The target was Autoinducer-2 (AI-2) modifying protein LsrG, from bacteria.

Target sequence: MFVVTVYLSIDPQQVASFRKTVLKHANNSLTKEEGCRRFDVSFDPDNDTRVLIYEQYDDRAAFDVHTASDHFKWFGDTAGPWIADKQLDTWELADGSLTQ

Starting antibody Fv, with heavy (HC) and light (LC) chains each numbered sequentially: VH: QVQLQQSGGGLVQPGGSMKIFCAASGFDFKNFWMDWVRQSPEKGLEWVAEIEPYYLGYETYYAESVKGRFTITRDDSKSRMSLQMNSLRAEDTGIYYCSGITRDDSYWGQGTTVTVSS VL: DIQLTQTPLSLPVSLGDQASISCRSSQSLGKYYARGSLHWYLQKPGQSPKLLIYKISNRASGVPDRFSGSGSGTDFTLKISSVEAEDLGVYFCSQYSERLTFGGGTKLEIK

Computed backbone of the complex, before any changes:
Amino acid sequence: MFVVTVYLSIDPQQVASFRKTVLKHANNSLTKEEGCRRFDVSFDPDNDTRVLIYEQYDDRAAFDVHTASDHFKWFGDTAGPWIADKQLDTWELADGSLTQ
Amino acid sequence: QVQLQQSGGGLVQPGGSMKIFCAASGFDFKNFWMDWVRQSPEKGLEWVAEIEPYYLGYETYYAESVKGRFTITRDDSKSRMSLQMNSLRAEDTGIYYCSGITRDDSYWGQGTTVTVSS
Amino acid sequence: DIQLTQTPLSLPVSLGDQASISCRSSQSLGKYYARGSLHWYLQKPGQSPKLLIYKISNRASGVPDRFSGSGSGTDFTLKISSVEAEDLGVYFCSQYSERLTFGGGTKLEIK
């Protein structure tokens, strides 16, 4: 299982708009992609400009489908101007550590 | 017990108006996409309208055949959804179902008959 | 919108026969969430559609083991291993990924 973490810093004036937009993106990813297993959006409780996205895909090819999707492009075009900083890391989920 | 209980409906003349309702119990209504679906012998099951859960901002969507005539609304504090139907036509005749879905769950109401006839 | 094409439209059977119904979607569907997956419903005369199989292969509560669902991507199948009289009716596939859509239905009926 292929894991992606995204750490974001959001323009303080755009946090409310970003929250709605990223939750639409999460829904699109989960419902329009055969291989997207999990897409969790978390905000820092002490600083709502800091966002963690935890994503799980069947494999790297499923993540490539995600990044090539129309909803990924839409998210980038819509929310991209509001993102001050982005750190994306990829991981392989170890067997026996399943979270359900 | 999870339930979608429908009410309203009946006979209405062409050009008339009608409002139908869907009341939810036994689940967290605000987190559901709520939809109206209708069924007729001619067209089978046909999607009519959808309204988003609260966390997506309550956007509404309509089938082209009803756009501008029908309005879907929800009141999460009362766990209720409604469909206002204006400028009704004979082709709007059918059994109307409410349906609710999350990413994990789905439920259907029992159906409400709407007949548009002179 | 995602189009669903069911075949056959009518399926005459004898009791005890195996039955198989196909549903093809215009776009790939997933298996992890109800909203992004393919479901099967049975509608008996005078009743609302009742959930039979959800997320491709999971039987709804109270559905007998003779019902099974399978498939992936765009091709999905509902099978009944031995048809009983209570299984007669119209079967629909359905998906909820963008807009709720349905297959045209398959009437399972006695020869």

All structures and binding outcomes here came from computation, not measurement.

The first candidate changed HC glycine 57 to aspartate and LC serine 97 to arginine. The glycine had grazed target Lys20, while the serine lay against target Thr31 and hydrogen-bonded to its backbone. Relative to the starting design, the initial reference, the predicted interaction was weaker. No reliable pose emerged, leaving the cause open.

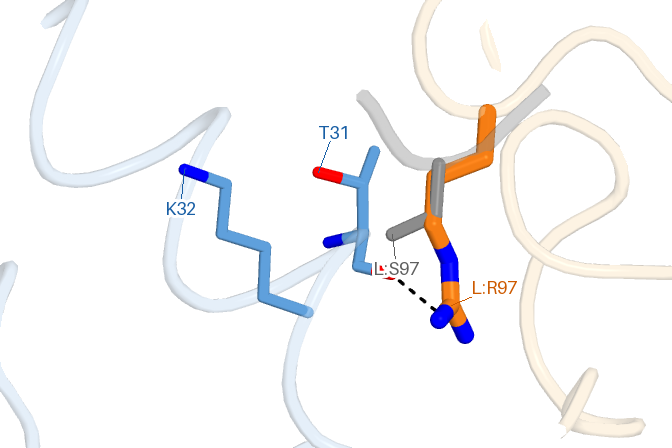
LC serine 97 to arginine near target Thr31 and Lys32, with the old side chain gray, the new one orange and target residues blue. Each close-up shows one of several predicted models, with close polar atoms joined by dashes; the text counts only contacts that most of the models share.

Next came HC arginine 103 to tyrosine and LC glutamate 98 to aspartate. The arginine had rested on target Leu30, and the glutamate formed a salt bridge with target Lys32. On this prediction, binding would be much weaker. The placement was uncertain; aspartate may have been too short for the bridge, or tyrosine awkward beside the leucine.

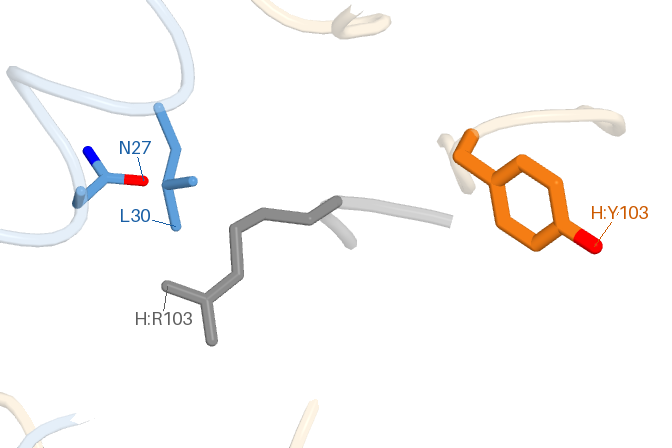
HC arginine 103 to tyrosine, overlaid on the reference pose near target Asn27 and Leu30.

Another candidate paired LC tyrosine 96 to glycine with LC serine 97 to arginine. The tyrosine had no consistent contact, while the serine held target Thr31. The computed verdict was stabilizing, and this became the reference. LC Arg97 lay along target Thr31 and Lys32, and LC Gly96 brushed Thr31. LC Ser28 gained a hydrogen bond to target Glu34, while LC Tyr33 traded its bond to the target Arg37 backbone for contact with Thr31. Since the same arginine had lost in another pairing, glycine may have given it room.

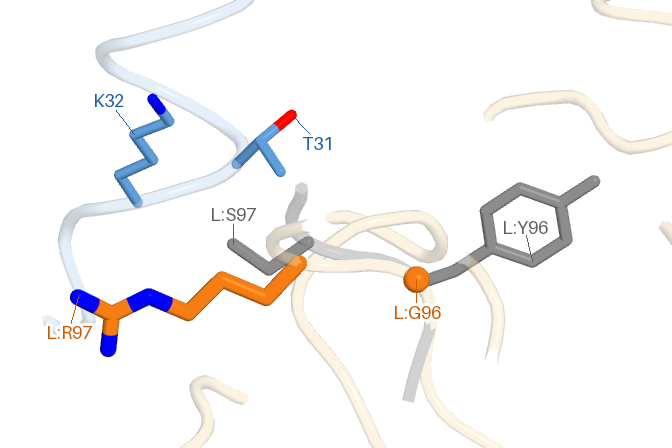
LC serine 97 to arginine and tyrosine 96 to glycine near target Thr31 and Lys32.

LC tyrosine 33 to glutamine was combined with LC arginine 35 to histidine. The tyrosine had hydrogen-bonded to target Asn27 and covered Leu30 and Thr31; the arginine skimmed Asn27 and Thr31. Predicted affinity fell sharply. No pose was dependable, but losing a ring against this helical surface was a plausible cost.

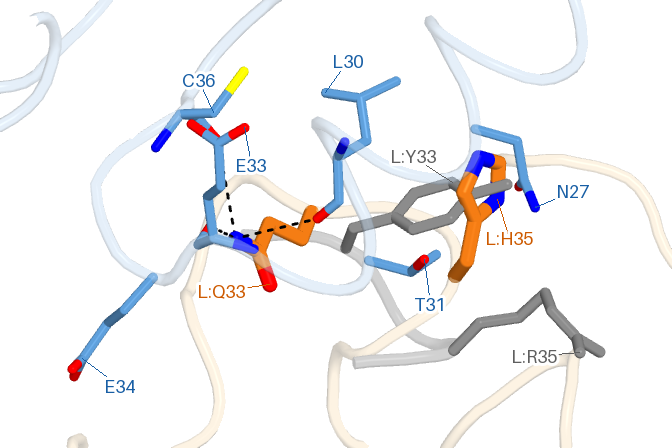
LC tyrosine 33 to glutamine and arginine 35 to histidine near target Asn27, Leu30 and Thr31.

HC glutamate 59 to phenylalanine came with LC leucine 29 to valine. The glutamate had formed a salt bridge with target Lys24, and the leucine only grazed target Glu34. This candidate was modelled as a far weaker binder than the reference. It found no settled position, perhaps because phenylalanine could not answer the lysine's charge.

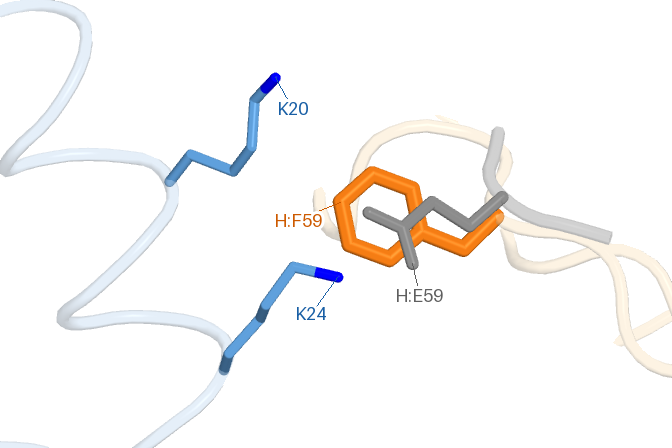
HC glutamate 59 to phenylalanine, overlaid on the reference pose near target Lys20 and Lys24.

The next changes were LC tyrosine 32 to glutamine and LC tyrosine 33 to asparagine. LC Tyr32 had lain across target Glu34, Gly35, Arg37 and Asp58, hydrogen-bonding to the last two, while LC Tyr33 met target Asn27, Leu30 and Thr31. Against the reference, the predicted interaction was much weaker. The pose was unresolved; small amides probably could not replace two broad rings.

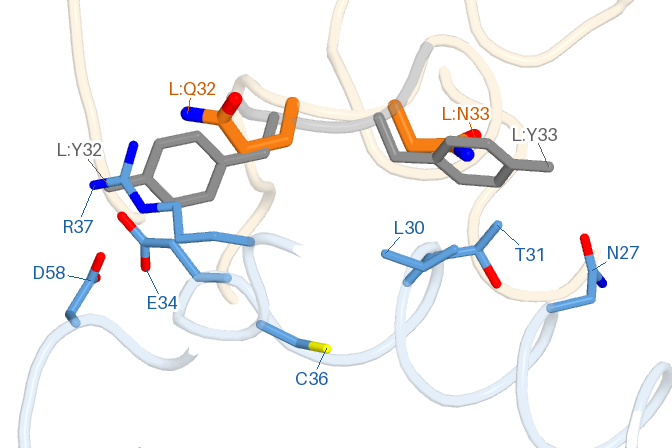
LC tyrosine 32 to glutamine and tyrosine 33 to asparagine near target Leu30, Arg37 and Asp58.

HC tyrosine 55 to arginine accompanied LC arginine 97 to tyrosine. The old side chains had rested on target Leu23 and on target Thr31 and Lys32, respectively. The model suggested binding would be far weaker and gave no trustworthy pose. A charge beside the leucine, or a rigid ring replacing flexible arginine, could have been responsible.

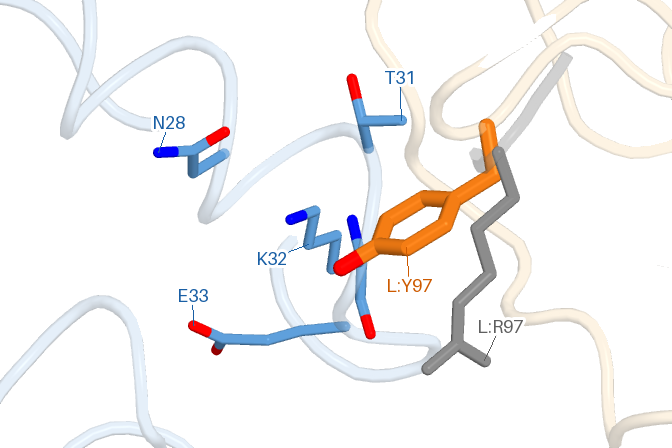
LC arginine 97 to tyrosine, overlaid on the reference pose near target Thr31 and Lys32.

HC arginine 103 to tyrosine returned, now with LC tyrosine 33 to histidine. The arginine had only skimmed target Leu30, while the tyrosine contacted target Asn27, Leu30 and Thr31. The predicted verdict was strongly destabilizing, with no secure placement. Both candidates carrying HC Tyr103 had now lost, casting suspicion on it.

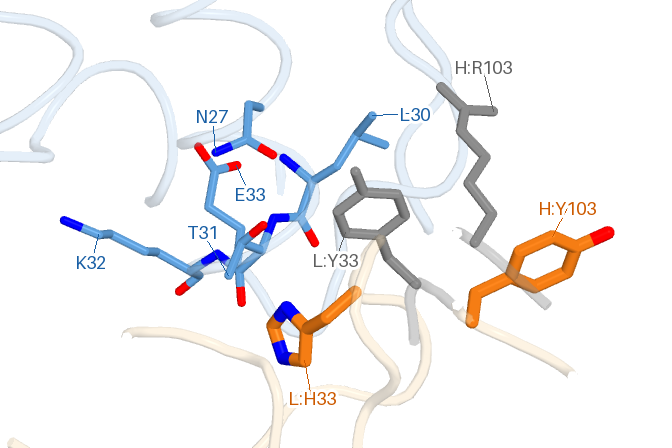
LC tyrosine 33 to histidine and HC arginine 103 to tyrosine, overlaid on the reference pose near target Asn27, Leu30 and Thr31.

Two conservative changes followed, LC tyrosine 32 to phenylalanine and LC arginine 97 to lysine. The tyrosine had hydrogen-bonded to target Arg37 and Asp58, and the arginine lay along target Thr31 and Lys32. Computed affinity dropped steeply, and the pose became uncertain. The missing hydroxyl may have mattered, though the lysine's effect could not be separated.

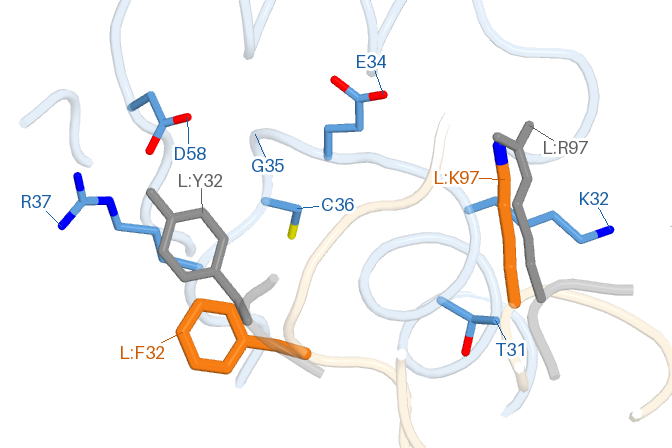
LC tyrosine 32 to phenylalanine and arginine 97 to lysine, overlaid on the reference pose near target Thr31, Lys32, Arg37 and Asp58.

HC arginine 103 to phenylalanine was paired with LC serine 28 to tyrosine. The arginine had brushed target Leu30, and the serine hydrogen-bonded to target Glu34. This candidate was expected to bind far more weakly than the reference. No firm pose appeared; either ring might have crowded its site.

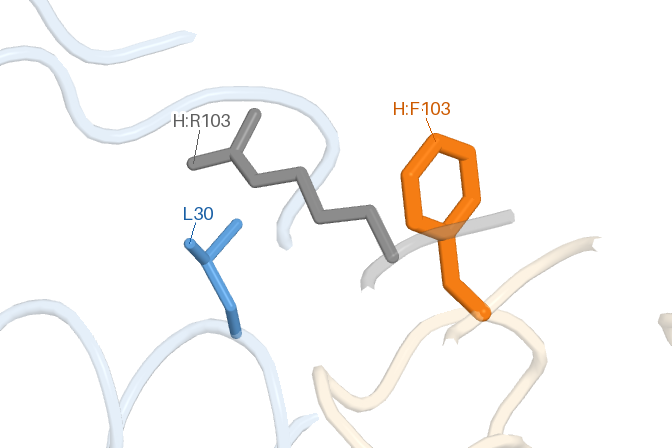
HC arginine 103 to phenylalanine, overlaid on the reference pose near target Leu30.

LC tyrosine 33 to histidine was then tried with LC alanine 34 to isoleucine. The tyrosine had met target Asn27, Leu30 and Thr31, while the alanine made no lasting contact. Relative to the reference, the predicted interaction was stronger, and both changes were kept. LC His33 still touched target Leu30 and now hydrogen-bonded to the backbone of Cys36 and Arg37, plausibly suiting a compact polar ring. LC Ile34 had no steady contact, but might have shaped the loop.

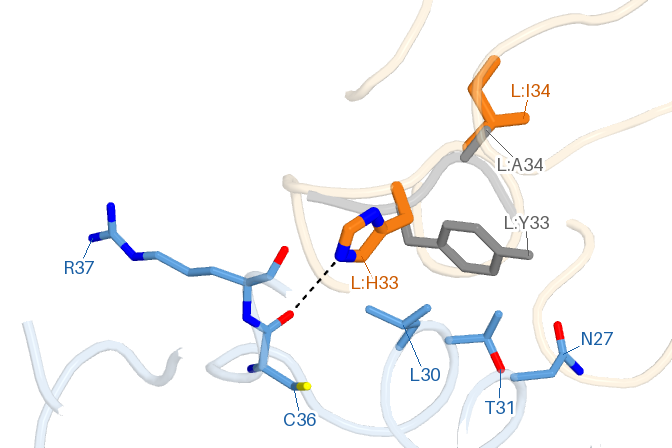
LC tyrosine 33 to histidine and alanine 34 to isoleucine near target Leu30, Cys36 and Arg37.

The following candidate changed LC serine 28 to valine and LC glycine 30 to tyrosine. The serine had hydrogen-bonded to target Glu34, which the glycine grazed. On this prediction, binding would be much weaker. The placement was unreliable; valine offered no hydroxyl, and replacing glycine may have strained the loop.

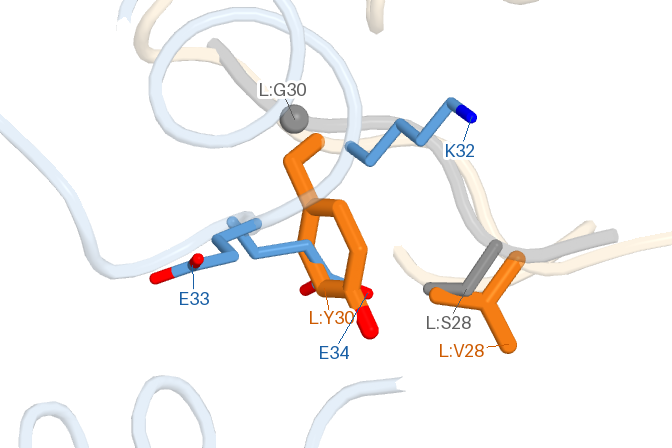
LC glycine 30 to tyrosine and serine 28 to valine, overlaid on the reference pose near target Lys32, Glu33 and Glu34.

LC leucine 29 to histidine went with LC tyrosine 32 to leucine. The leucine had skimmed target Glu34, while the tyrosine spanned target Glu34, Gly35, Arg37 and Asp58. The computed verdict was destabilizing. LC His29 also just skimmed Glu34, but LC Leu32 reached only Gly35 and Arg37 and lost both hydrogen bonds, the likeliest cost. HC Leu56 also lost a backbone hydrogen bond with target Lys24.

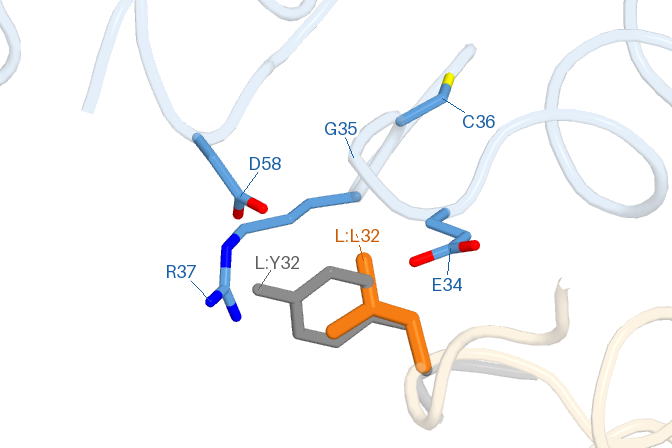
LC tyrosine 32 to leucine near target Gly35, Arg37 and Asp58.

HC tyrosine 55 to tryptophan was combined with LC glycine 36 to alanine. The tyrosine had rested on target Leu23, and the glycine brushed target Thr31. Predicted affinity fell. Both new residues lay against the same partners, and HC Leu56 gained target Asn27. However, it lost target Leu23 and its backbone bond with Lys24, and HC Glu52 lost its salt bridge to that lysine. The larger ring may have displaced its own loop.

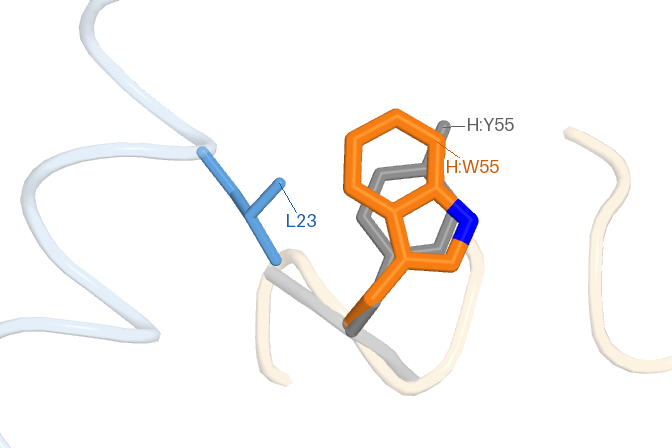
HC tyrosine 55 to tryptophan near target Leu23.

Next were LC serine 28 to alanine and LC tyrosine 32 to asparagine. The serine had hydrogen-bonded to target Glu34, and the tyrosine to target Arg37 and Asp58. This candidate was modelled as a much weaker binder than the reference. LC Ala28 made no steady contact, while LC Asn32 bonded to the Glu34 backbone and touched Arg37 but missed Asp58. The bond from LC His33 to the Arg37 backbone and the bridge from LC Glu98 to target Lys32 also vanished, suggesting a wider loosening.

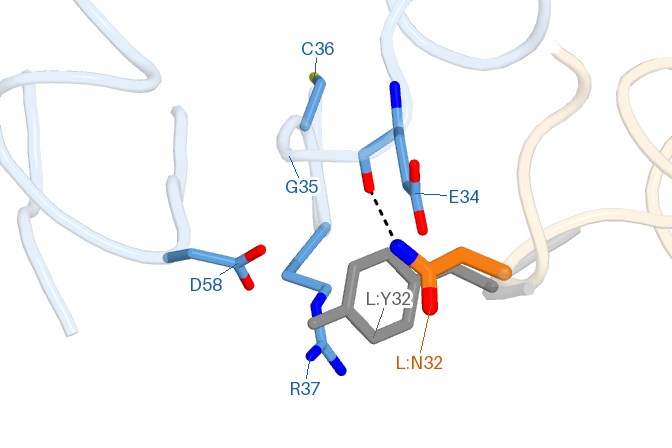
LC tyrosine 32 to asparagine near target Glu34, Arg37 and Asp58.

HC arginine 103 to glycine came with LC glycine 36 to aspartate. The old residues had lightly touched target Leu30 and Thr31, respectively. Compared with the reference, the predicted interaction was far weaker, with no convincing pose. Glycine left nothing to cover the leucine, and aspartate may have been repelled by target Glu33 and Glu34.

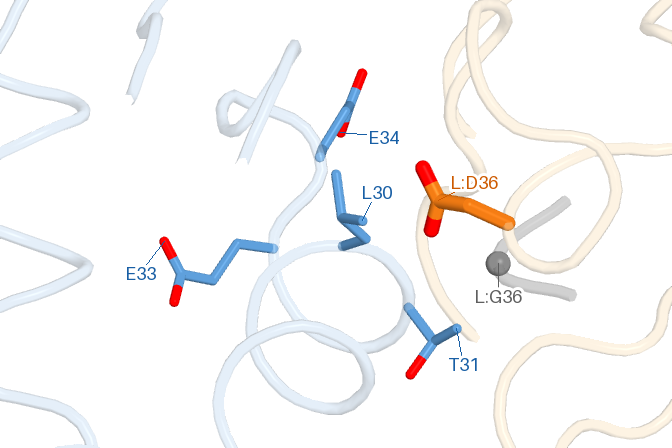
LC glycine 36 to aspartate near target Thr31, Glu33 and Glu34.

Another candidate changed HC arginine 103 to leucine and HC serine 106 to leucine. The arginine had grazed target Leu30, and the serine had no regular contact. On this prediction, binding would be stronger, so this became the reference. HC Leu103 settled against Leu30, although HC Leu56 lost its backbone bond with target Lys24. A medium aliphatic side chain probably suited Leu30 better than the rings or glycine had. HC Leu106 made no steady contact, yet could have helped indirectly.

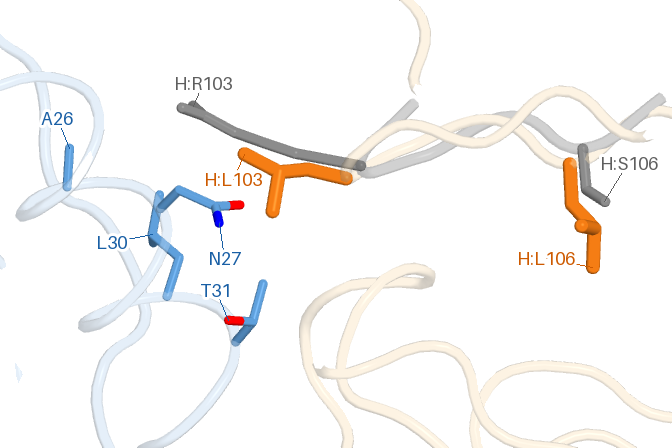
HC arginine 103 to leucine and serine 106 to leucine near target Asn27, Leu30 and Thr31.

HC tryptophan 33 to glutamine was paired with HC tyrosine 55 to isoleucine. The rings had rested on target Asn27 and Leu23, respectively. The predicted verdict was strongly destabilizing. HC Ile55 kept Leu23 and HC Leu56 picked up Asn27, but HC Gln33 made no lasting contact, pointing to the lost tryptophan surface as a likely cost.

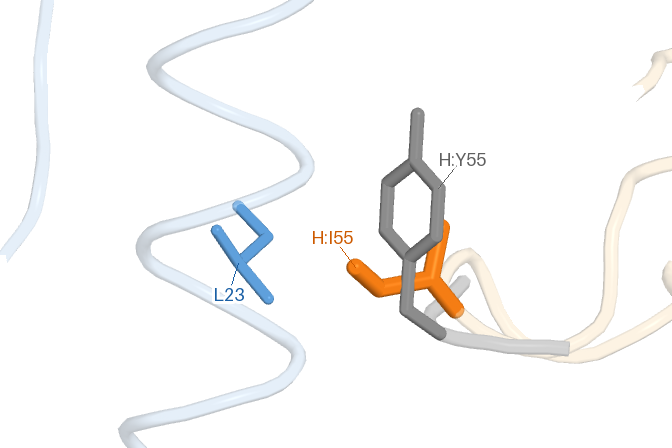
HC tyrosine 55 to isoleucine near target Leu23.

The best design carried HC Leu103 and Leu106 with LC His33, Ile34, Gly96 and Arg97. It was predicted to bind far better than the start, with moderate confidence in its interface.

Final sequence: VH: QVQLQQSGGGLVQPGGSMKIFCAASGFDFKNFWMDWVRQSPEKGLEWVAEIEPYYLGYETYYAESVKGRFTITRDDSKSRMSLQMNSLRAEDTGIYYCSGITLDDLYWGQGTTVTVSS VL: DIQLTQTPLSLPVSLGDQASISCRSSQSLGKYHIRGSLHWYLQKPGQSPKLLIYKISNRASGVPDRFSGSGSGTDFTLKISSVEAEDLGVYFCSQGRERLTFGGGTKLEIK

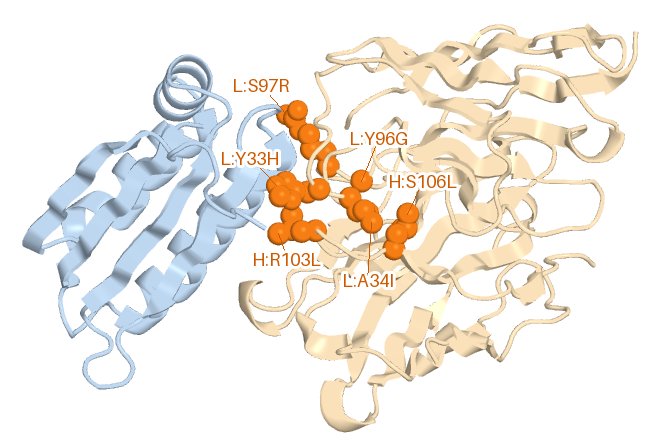
The final complex, with the target pale blue, the binder pale orange and side chains differing from the start as orange spheres.

Along the target's helical surface, the predictions favored acidic partners for the lysines: HC Glu52 and Glu59 for Lys24, and LC Glu98 for Lys32. Between them, they favored close packing, with HC Tyr55 and Leu56 on target Leu23, HC Trp33 on Asn27, HC Leu103 on Leu30, and LC Arg35 and Arg97 on Thr31. At the adjoining loops and strand, they favored small LC Ser28 beside target Glu34, LC Tyr32 with its ring and hydroxyl at Arg37 and Asp58, and LC His33 bonding to the backbone of Cys36 and Arg37.

They disfavored replacing LC Tyr32 or Ser28, HC Trp33 or Tyr55, or the bridging glutamates tested. Rings or glycine at HC 103, amides at LC 33 and substitutions for LC Gly36 also fared poorly. Because every change came in a pair, each of these preferences remained an inference.